A site built largely from β-strands poses a twofold chemical problem. Its exposed backbone groups need hydrogen-bond partners in the proper geometry, while its side chains, a mixture of nonpolar, polar and charged groups, must be covered without stranding a polar atom away from water. Here such a site belongs to an NTF2 domain-containing protein from Brassica, and its partner is a 75-residue minibinder. All structures and binding outcomes described are computed predictions, with no experimental measurement behind them.

The target sequence, which may be a single domain of the protein, is: MSAEKTNEEIVTRGFVKQYYHTLNESPQFLHMFYKDSCLFNRLGPLTHVKKTVWTRKDVKDEFLAVKFEDFTAEVEYSLGVPYPMEHGRIIVFVSGHLTRKKDNVRNKFTQTADTDPDVFFN

The starting binder is: MLKEIFDDIFEQFADATNLPYDEIDVIKDEAIEILDKIDEDLSEKEIIKIFLTYLVEKFSEYYKDENFFFNLKFN

In silico complex, binder last:
Amino acid sequence: MSAEKTNEEIVTRGFVKQYYHTLNESPQFLHMFYKDSCLFNRLGPLTHVKKTVWTRKDVKDEFLAVKFEDFTAEVEYSLGVPYPMEHGRIIVFVSGHLTRKKDNVRNKFTQTADTDPDVFFN
Amino acid sequence: MLKEIFDDIFEQFADATNLPYDEIDVIKDEAIEILDKIDEDLSEKEIIKIFLTYLVEKFSEYYKDENFFFNLKFN
């Protein structure tokens, strides 16, 4: 059996590298990973209240409210699953930790992302 | 921990769909049956991959047009 890298592995690695590099180094641009029309869900850190937004502009506002500049993300693992019959579309799952820079408090995070390689490889 | 991860992932897929709640509930029951059959020797990553593969297959035809979803959960 070949040791060939699959398309979903390539897309997953690329997404995770670019997204979390941006989150850690330039979080003011993180919203650019999202389409103008998108579904974004966030479960809040203190109240577990889900917040749902539908546009890139609103995603930017939510990321500012979270204050990602106060945190460092460390990815523990990731995996990708391709959509059947949809070339290049991959669901990416990420598990890791967010560490607050001020006091080094670590919190586990997960992310599920429905990726389009035309968006983040261009 | 693992159950919480599964509930969060399932909710994300369900939120992206046009299905009625009773159809969503049927899919959830099927997903639980898949989880019950998984080899106990598999790692968390491997189990989540099986679960995600199932959900992509079941939900992909029912997504709202042009919706790409992202979710971030932290404590």

In the starting model, the binder's first and third helices lie against target residues including Leu79, Ile91 and Phe93. Its C-terminal loop and strand pair with the target backbone around Asn41 and Thr112. Each trial edits the best design so far, called the parent, and is compared with it.

Owing to F69I and F74L, the complex is predicted to weaken. Binder Phe69 rests against target Leu39, Ile91 and Asp114, whereas isoleucine keeps only the backbone bond to Asp114. Binder Leu74 gains a backbone bond to target Leu43 but gives up Leu98 and Phe109. Lost aromatic packing is a plausible cause, though the edits cannot be separated, and neither is kept.

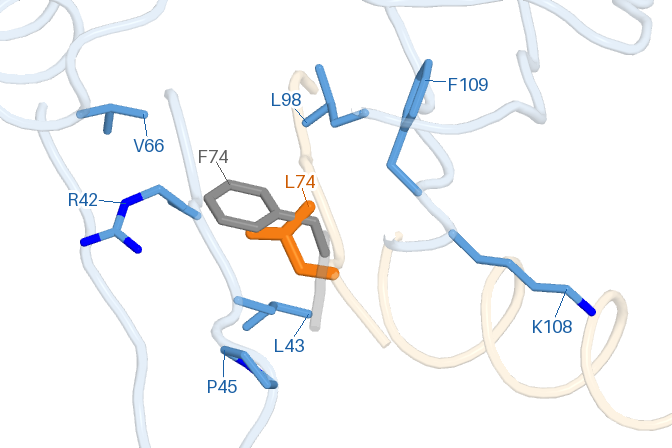
F74L near target Leu43, Pro45, Leu98 and Phe109, with the old side chain gray, the new one orange and target residues blue. These views use one predicted model apiece and draw its polar contacts as dashes; the discussion ignores those that don't recur across predictions.

The second trial concerns T53S, which hurts predicted binding. Both threonine and serine at this third-helix position only graze target Val81, so the local contacts do not explain the loss. Elsewhere, the salt bridge from binder Glu11 to target Lys50 disappears as other contacts form. The parent stands.

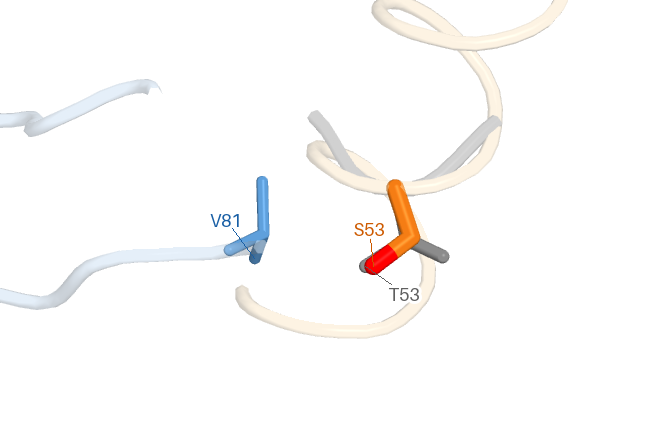
T53S beside target Val81.

Grafting F68G and N71G onto the parent loosens its modelled grip. Binder Phe68 in the loop and Asn71 in the strand lose their packing and their backbone bonds to target Leu39 and Thr112, respectively, and the binder shifts. Two nearby glycines may leave this segment too flexible to hold its register. The pair is discarded.

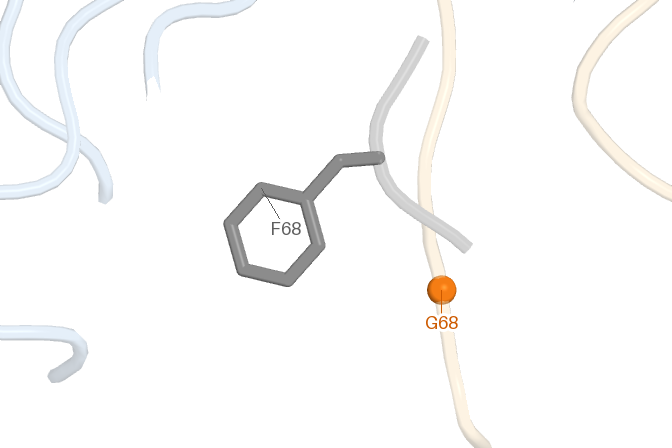
F68G, with the old binder laid onto the new pose and no target residue close enough to draw.

For F68G with F70N, the computed verdict is a gain. Binder Gly68 sheds the ring's packing but this time retains the backbone bond to target Leu39. At the start of the binder strand, Asn70 gives up contact with target Phe15 and Phe40 and forms hydrogen bonds to Tyr34 and Gln111. An amide may suit these polar groups better than a phenyl ring does, although neither edit is tested alone. Both are carried forward.

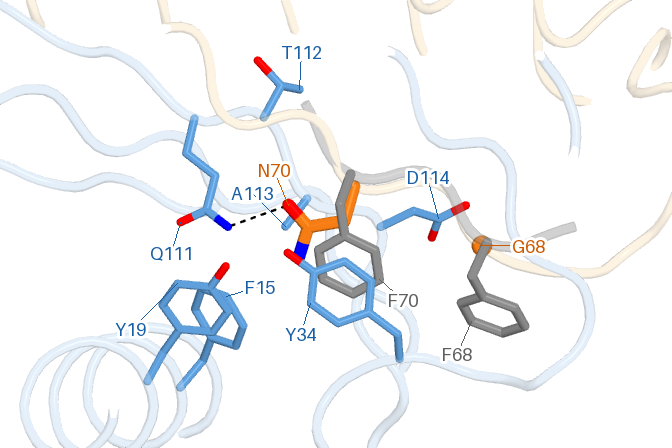
F70N and F68G with target residues including Phe15, Tyr34, Gln111 and Ala113.

With A16Q, the predicted complex weakens. Alanine in the binder's first helix scarcely reaches target Leu39, while glutamine packs against it. Placing an amide beside a hydrocarbon side chain may cost more in lost hydration than the contact returns. Alanine stays.

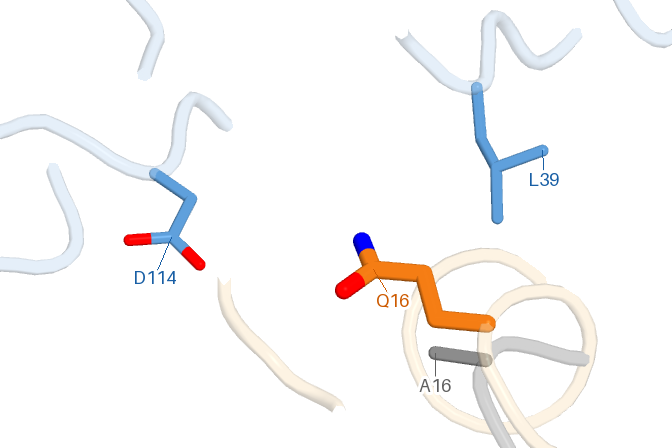
A16Q near target Leu39 and Asp114.

Next come I5S and F74L, which greatly hurt predicted binding. Ile5 in the binder's first helix covers target Phe93 and Thr110, but serine only brushes Thr110. Binder Leu74 keeps target Leu98 and exchanges target Phe68 for Gly44. Both edits reduce nonpolar bulk, which probably contributes to the loss, and both are dropped.

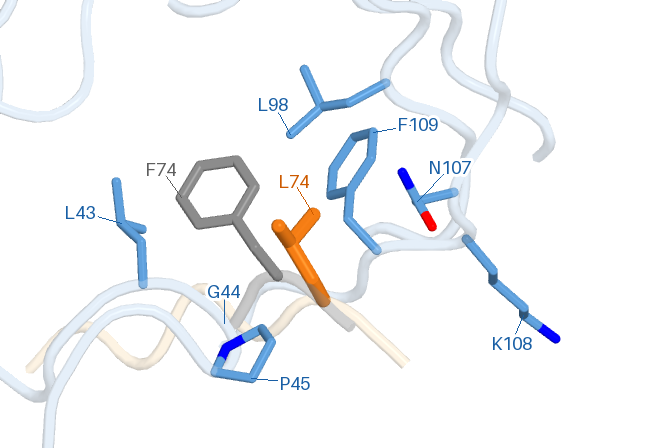
F74L among target residues including Gly44, Pro45 and Leu98.

Introducing V56A and N71T loosens the parent's computed grip severely. In the binder's third helix, Ala56 keeps target Ile91 but trades Tyr83 for Pro84. Binder Thr71 has no lasting contact, whereas asparagine packs against target Asn41 and pairs with the Thr112 backbone. Disrupted strand pairing and reduced helix packing could each be responsible. The parent is retained.

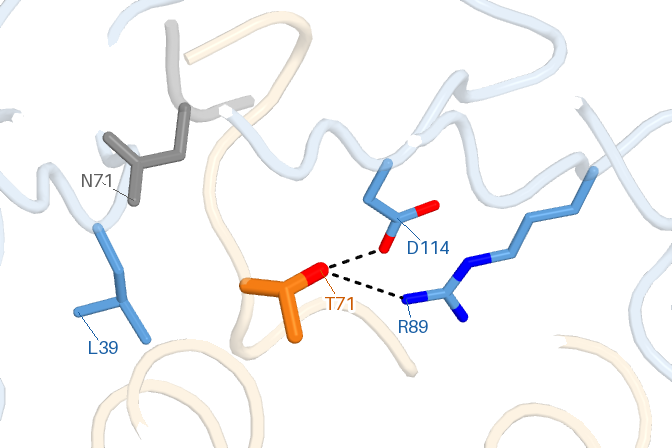
N71T near target Leu39, Arg89 and Asp114, with the old binder laid onto the new pose.

The prediction for F69L with N70Y is a loss. The binder moves, and neither new residue holds on to the target. Gone are the packing of binder Phe69 around target Ile91 and the hydrogen bonds from binder Asn70 to target Tyr34 and Gln111. Tyrosine may fit poorly where the small amide sits, but the leucine could equally be at fault. Neither is adopted.

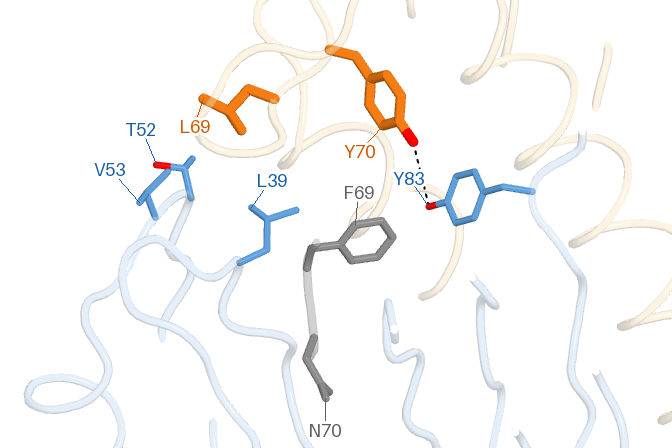
N70Y and F69L with target Leu39, Thr52, Val53 and Tyr83, the old binder laid onto the new pose.

Owing to Q12V and K45R, the modelled complex strengthens. Val12 in the binder's first helix packs against target Thr112, which glutamine hardly contacts. In the third helix, binder Arg45 keeps lysine's contacts with target Ser78 and Leu79, leaves Tyr77 and forms a salt bridge with Glu9, perhaps through its longer reach. The pose also changes: binder Glu4 and Asp8 pair with target Lys108, and binder Ile5 moves from target Phe93 and Thr110 to Tyr77. The benefit may lie in this whole rearrangement, and both edits enter the parent.

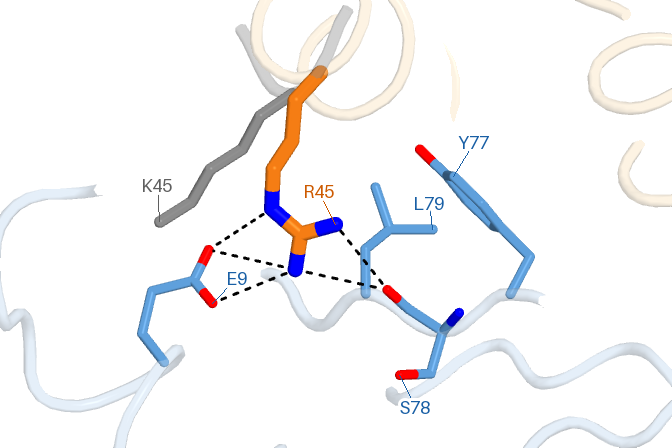
K45R with target Glu9, Tyr77, Ser78 and Leu79, the old binder laid onto the new pose.

The tenth trial takes N71G alone, and it hurts predicted binding. In this parent, binder Asn71 hydrogen-bonds to target Asn41 and Thr112 and lies against Leu43. Glycine preserves only the backbone pairing with target Thr112, which suggests that the side chain adds a useful link across the site. Asparagine stays.

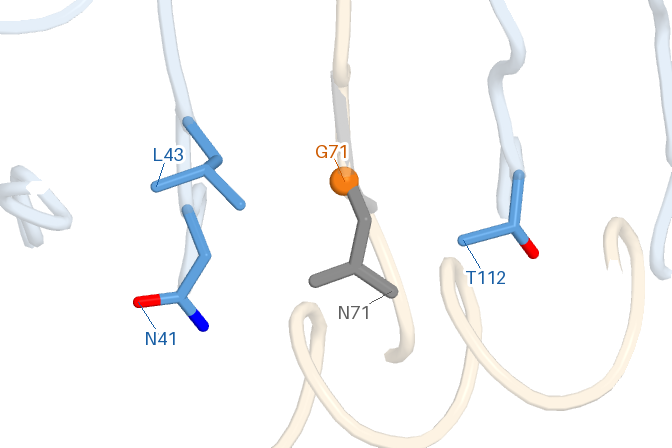
N71G with target Asn41, Leu43 and Thr112.

Adding Y21D and N75Q leaves the parent's expected grip about the same. In the binder's second helix, Asp21 loses the tyrosine's packing against target Thr47 and His48. The binder's terminal Gln75 gains packing and a backbone bond with target Lys108. These changes may cancel, or both may matter little, and the parent is kept.

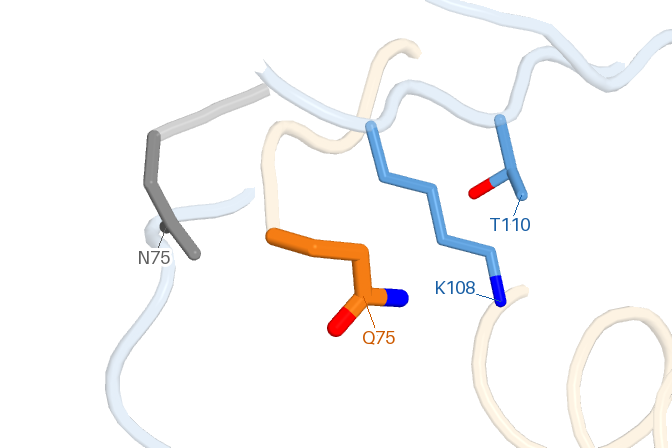
N75Q near target Lys108 and Thr110, with the old binder laid onto the new pose.

For A16E with Y21L, the computed verdict is a large loss. Binder Glu16 hydrogen-bonds to target Thr112 in place of alanine's backbone bond to Lys50, and binder Leu21 finds no stable partner. The binder shifts, and its Phe69 loses backbone bonds to target Thr112 and Ala113. As with glutamine earlier, a long polar side chain may be unwelcome at binder position 16, though this trial does not isolate it. Both edits are rejected.

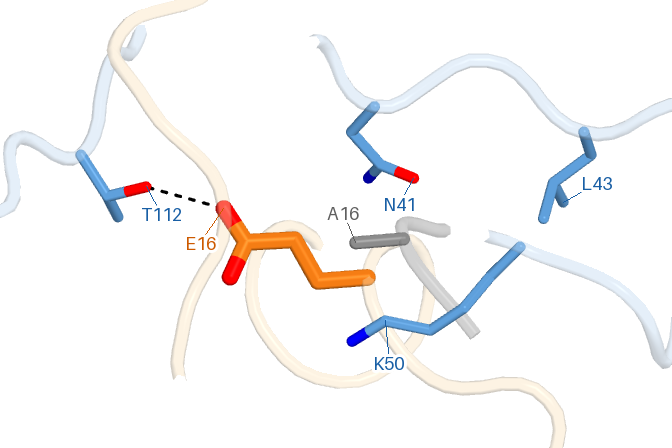
A16E among target Asn41, Leu43, Lys50 and Thr112.

With N71G and K73R together, the complex is expected to weaken. Binder Arg73 reproduces lysine's packing against target Leu43 and its backbone bond to Thr110. Binder Gly71 again lacks the amide's contacts, and since that edit is unfavorable alone in this parent, it is the likelier cause. The parent is unchanged.

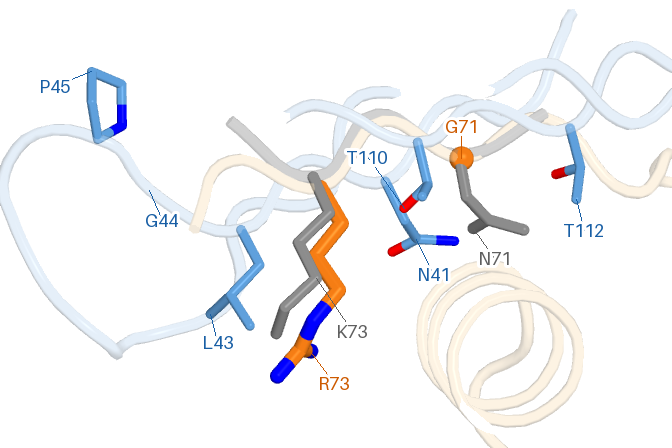
N71G and K73R with target residues including Asn41, Leu43, Thr110 and Thr112.

The next edit, I48A, helps predicted binding. Isoleucine in the binder's third helix touches target Tyr77 and Leu79, while alanine touches only Leu79. Elsewhere, binder Asn18 gains a hydrogen bond to target Lys50. The smaller side chain may let the helices settle more comfortably, but the local contacts alone do not explain the gain. The edit is carried forward.

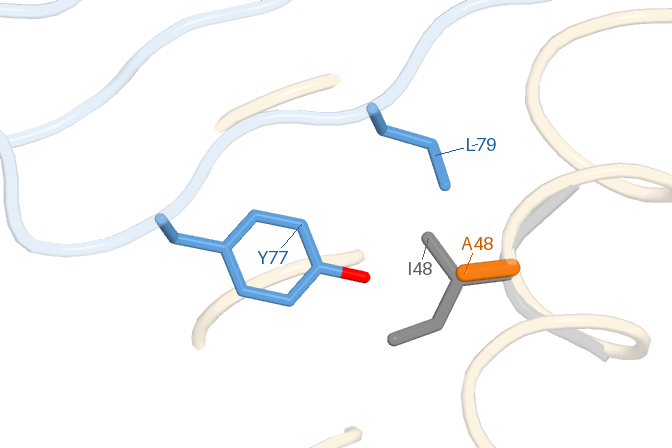
I48A beside target Tyr77 and Leu79.

Grafting N71G onto this new parent sharply loosens its modelled grip. The backbone bonds from binder position 71 to target Thr112 survive, but the side-chain contacts with target Asn41, Leu43 and Thr112 vanish. Neighboring binder Phe69 also loses target Ile91 and Ala113, so the asparagine may help to position the adjoining loop. Asparagine is retained.

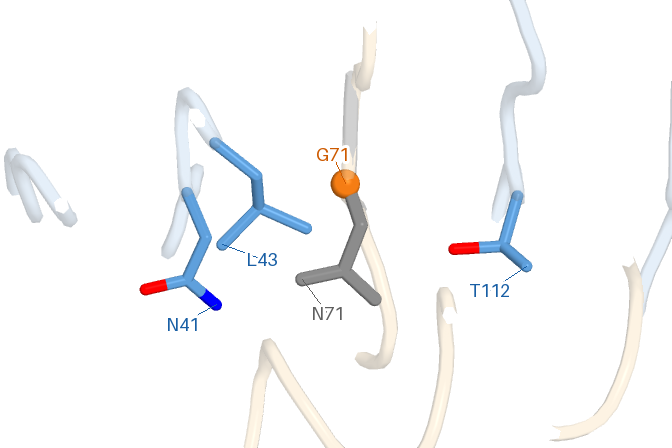
N71G beside target Asn41, Leu43 and Thr112.

The prediction for L72I is roughly neutral. Either isomer in the binder strand packs against target Phe40 and Gln111 and pairs with the backbone of Asn41 and Leu43. The position of the branch appears to matter little here, and leucine remains.

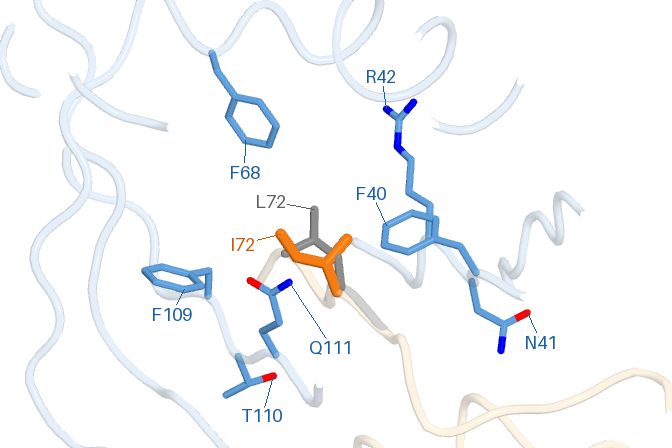
L72I among target residues including Phe40, Asn41, Phe109 and Gln111.

The best design overall therefore carries Q12V, K45R, I48A, F68G and F70N. It is predicted to bind far better than the starting binder, with a confidently modelled interface.

Its sequence is: MLKEIFDDIFEVFADATNLPYDEIDVIKDEAIEILDKIDEDLSEREIAKIFLTYLVEKFSEYYKDENGFNNLKFN

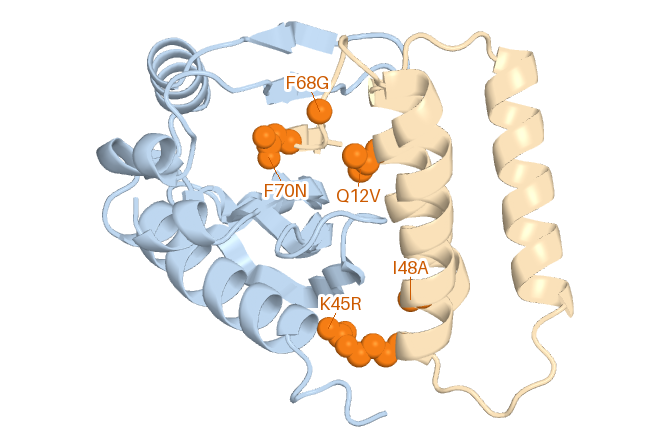
The whole final complex, with the target pale blue, the binder pale orange and side chains that differ from the start as orange spheres.

The predictions favor a binder whose C-terminal strand pairs with the target backbone at Asn41 and Leu43 on one side and Thr110 and Thr112 on the other. The best-supported side-chain preference is asparagine at binder position 71, linking target Asn41 and Thr112. Around it, the models favor binder Asn70 together with Gly68, and accept leucine or isoleucine at 72. Phenylalanine appears preferable at binder positions 69 and 74, though that evidence comes only from paired edits.

On the binder helices, the favored arrangement has nonpolar side chains at 5, 12 and 56, alanine at 16 and 48, and complementary charges, with binder Arg45 facing target Glu9 and binder Glu4 and Asp8 facing target Lys108. The predictions argue against glycine at binder position 71, long polar side chains at 16 and serine at 53. They also caution against adding bulk for its own sake, since extra packing accompanies a loss at position 16 and reduced packing accompanies a gain at 48.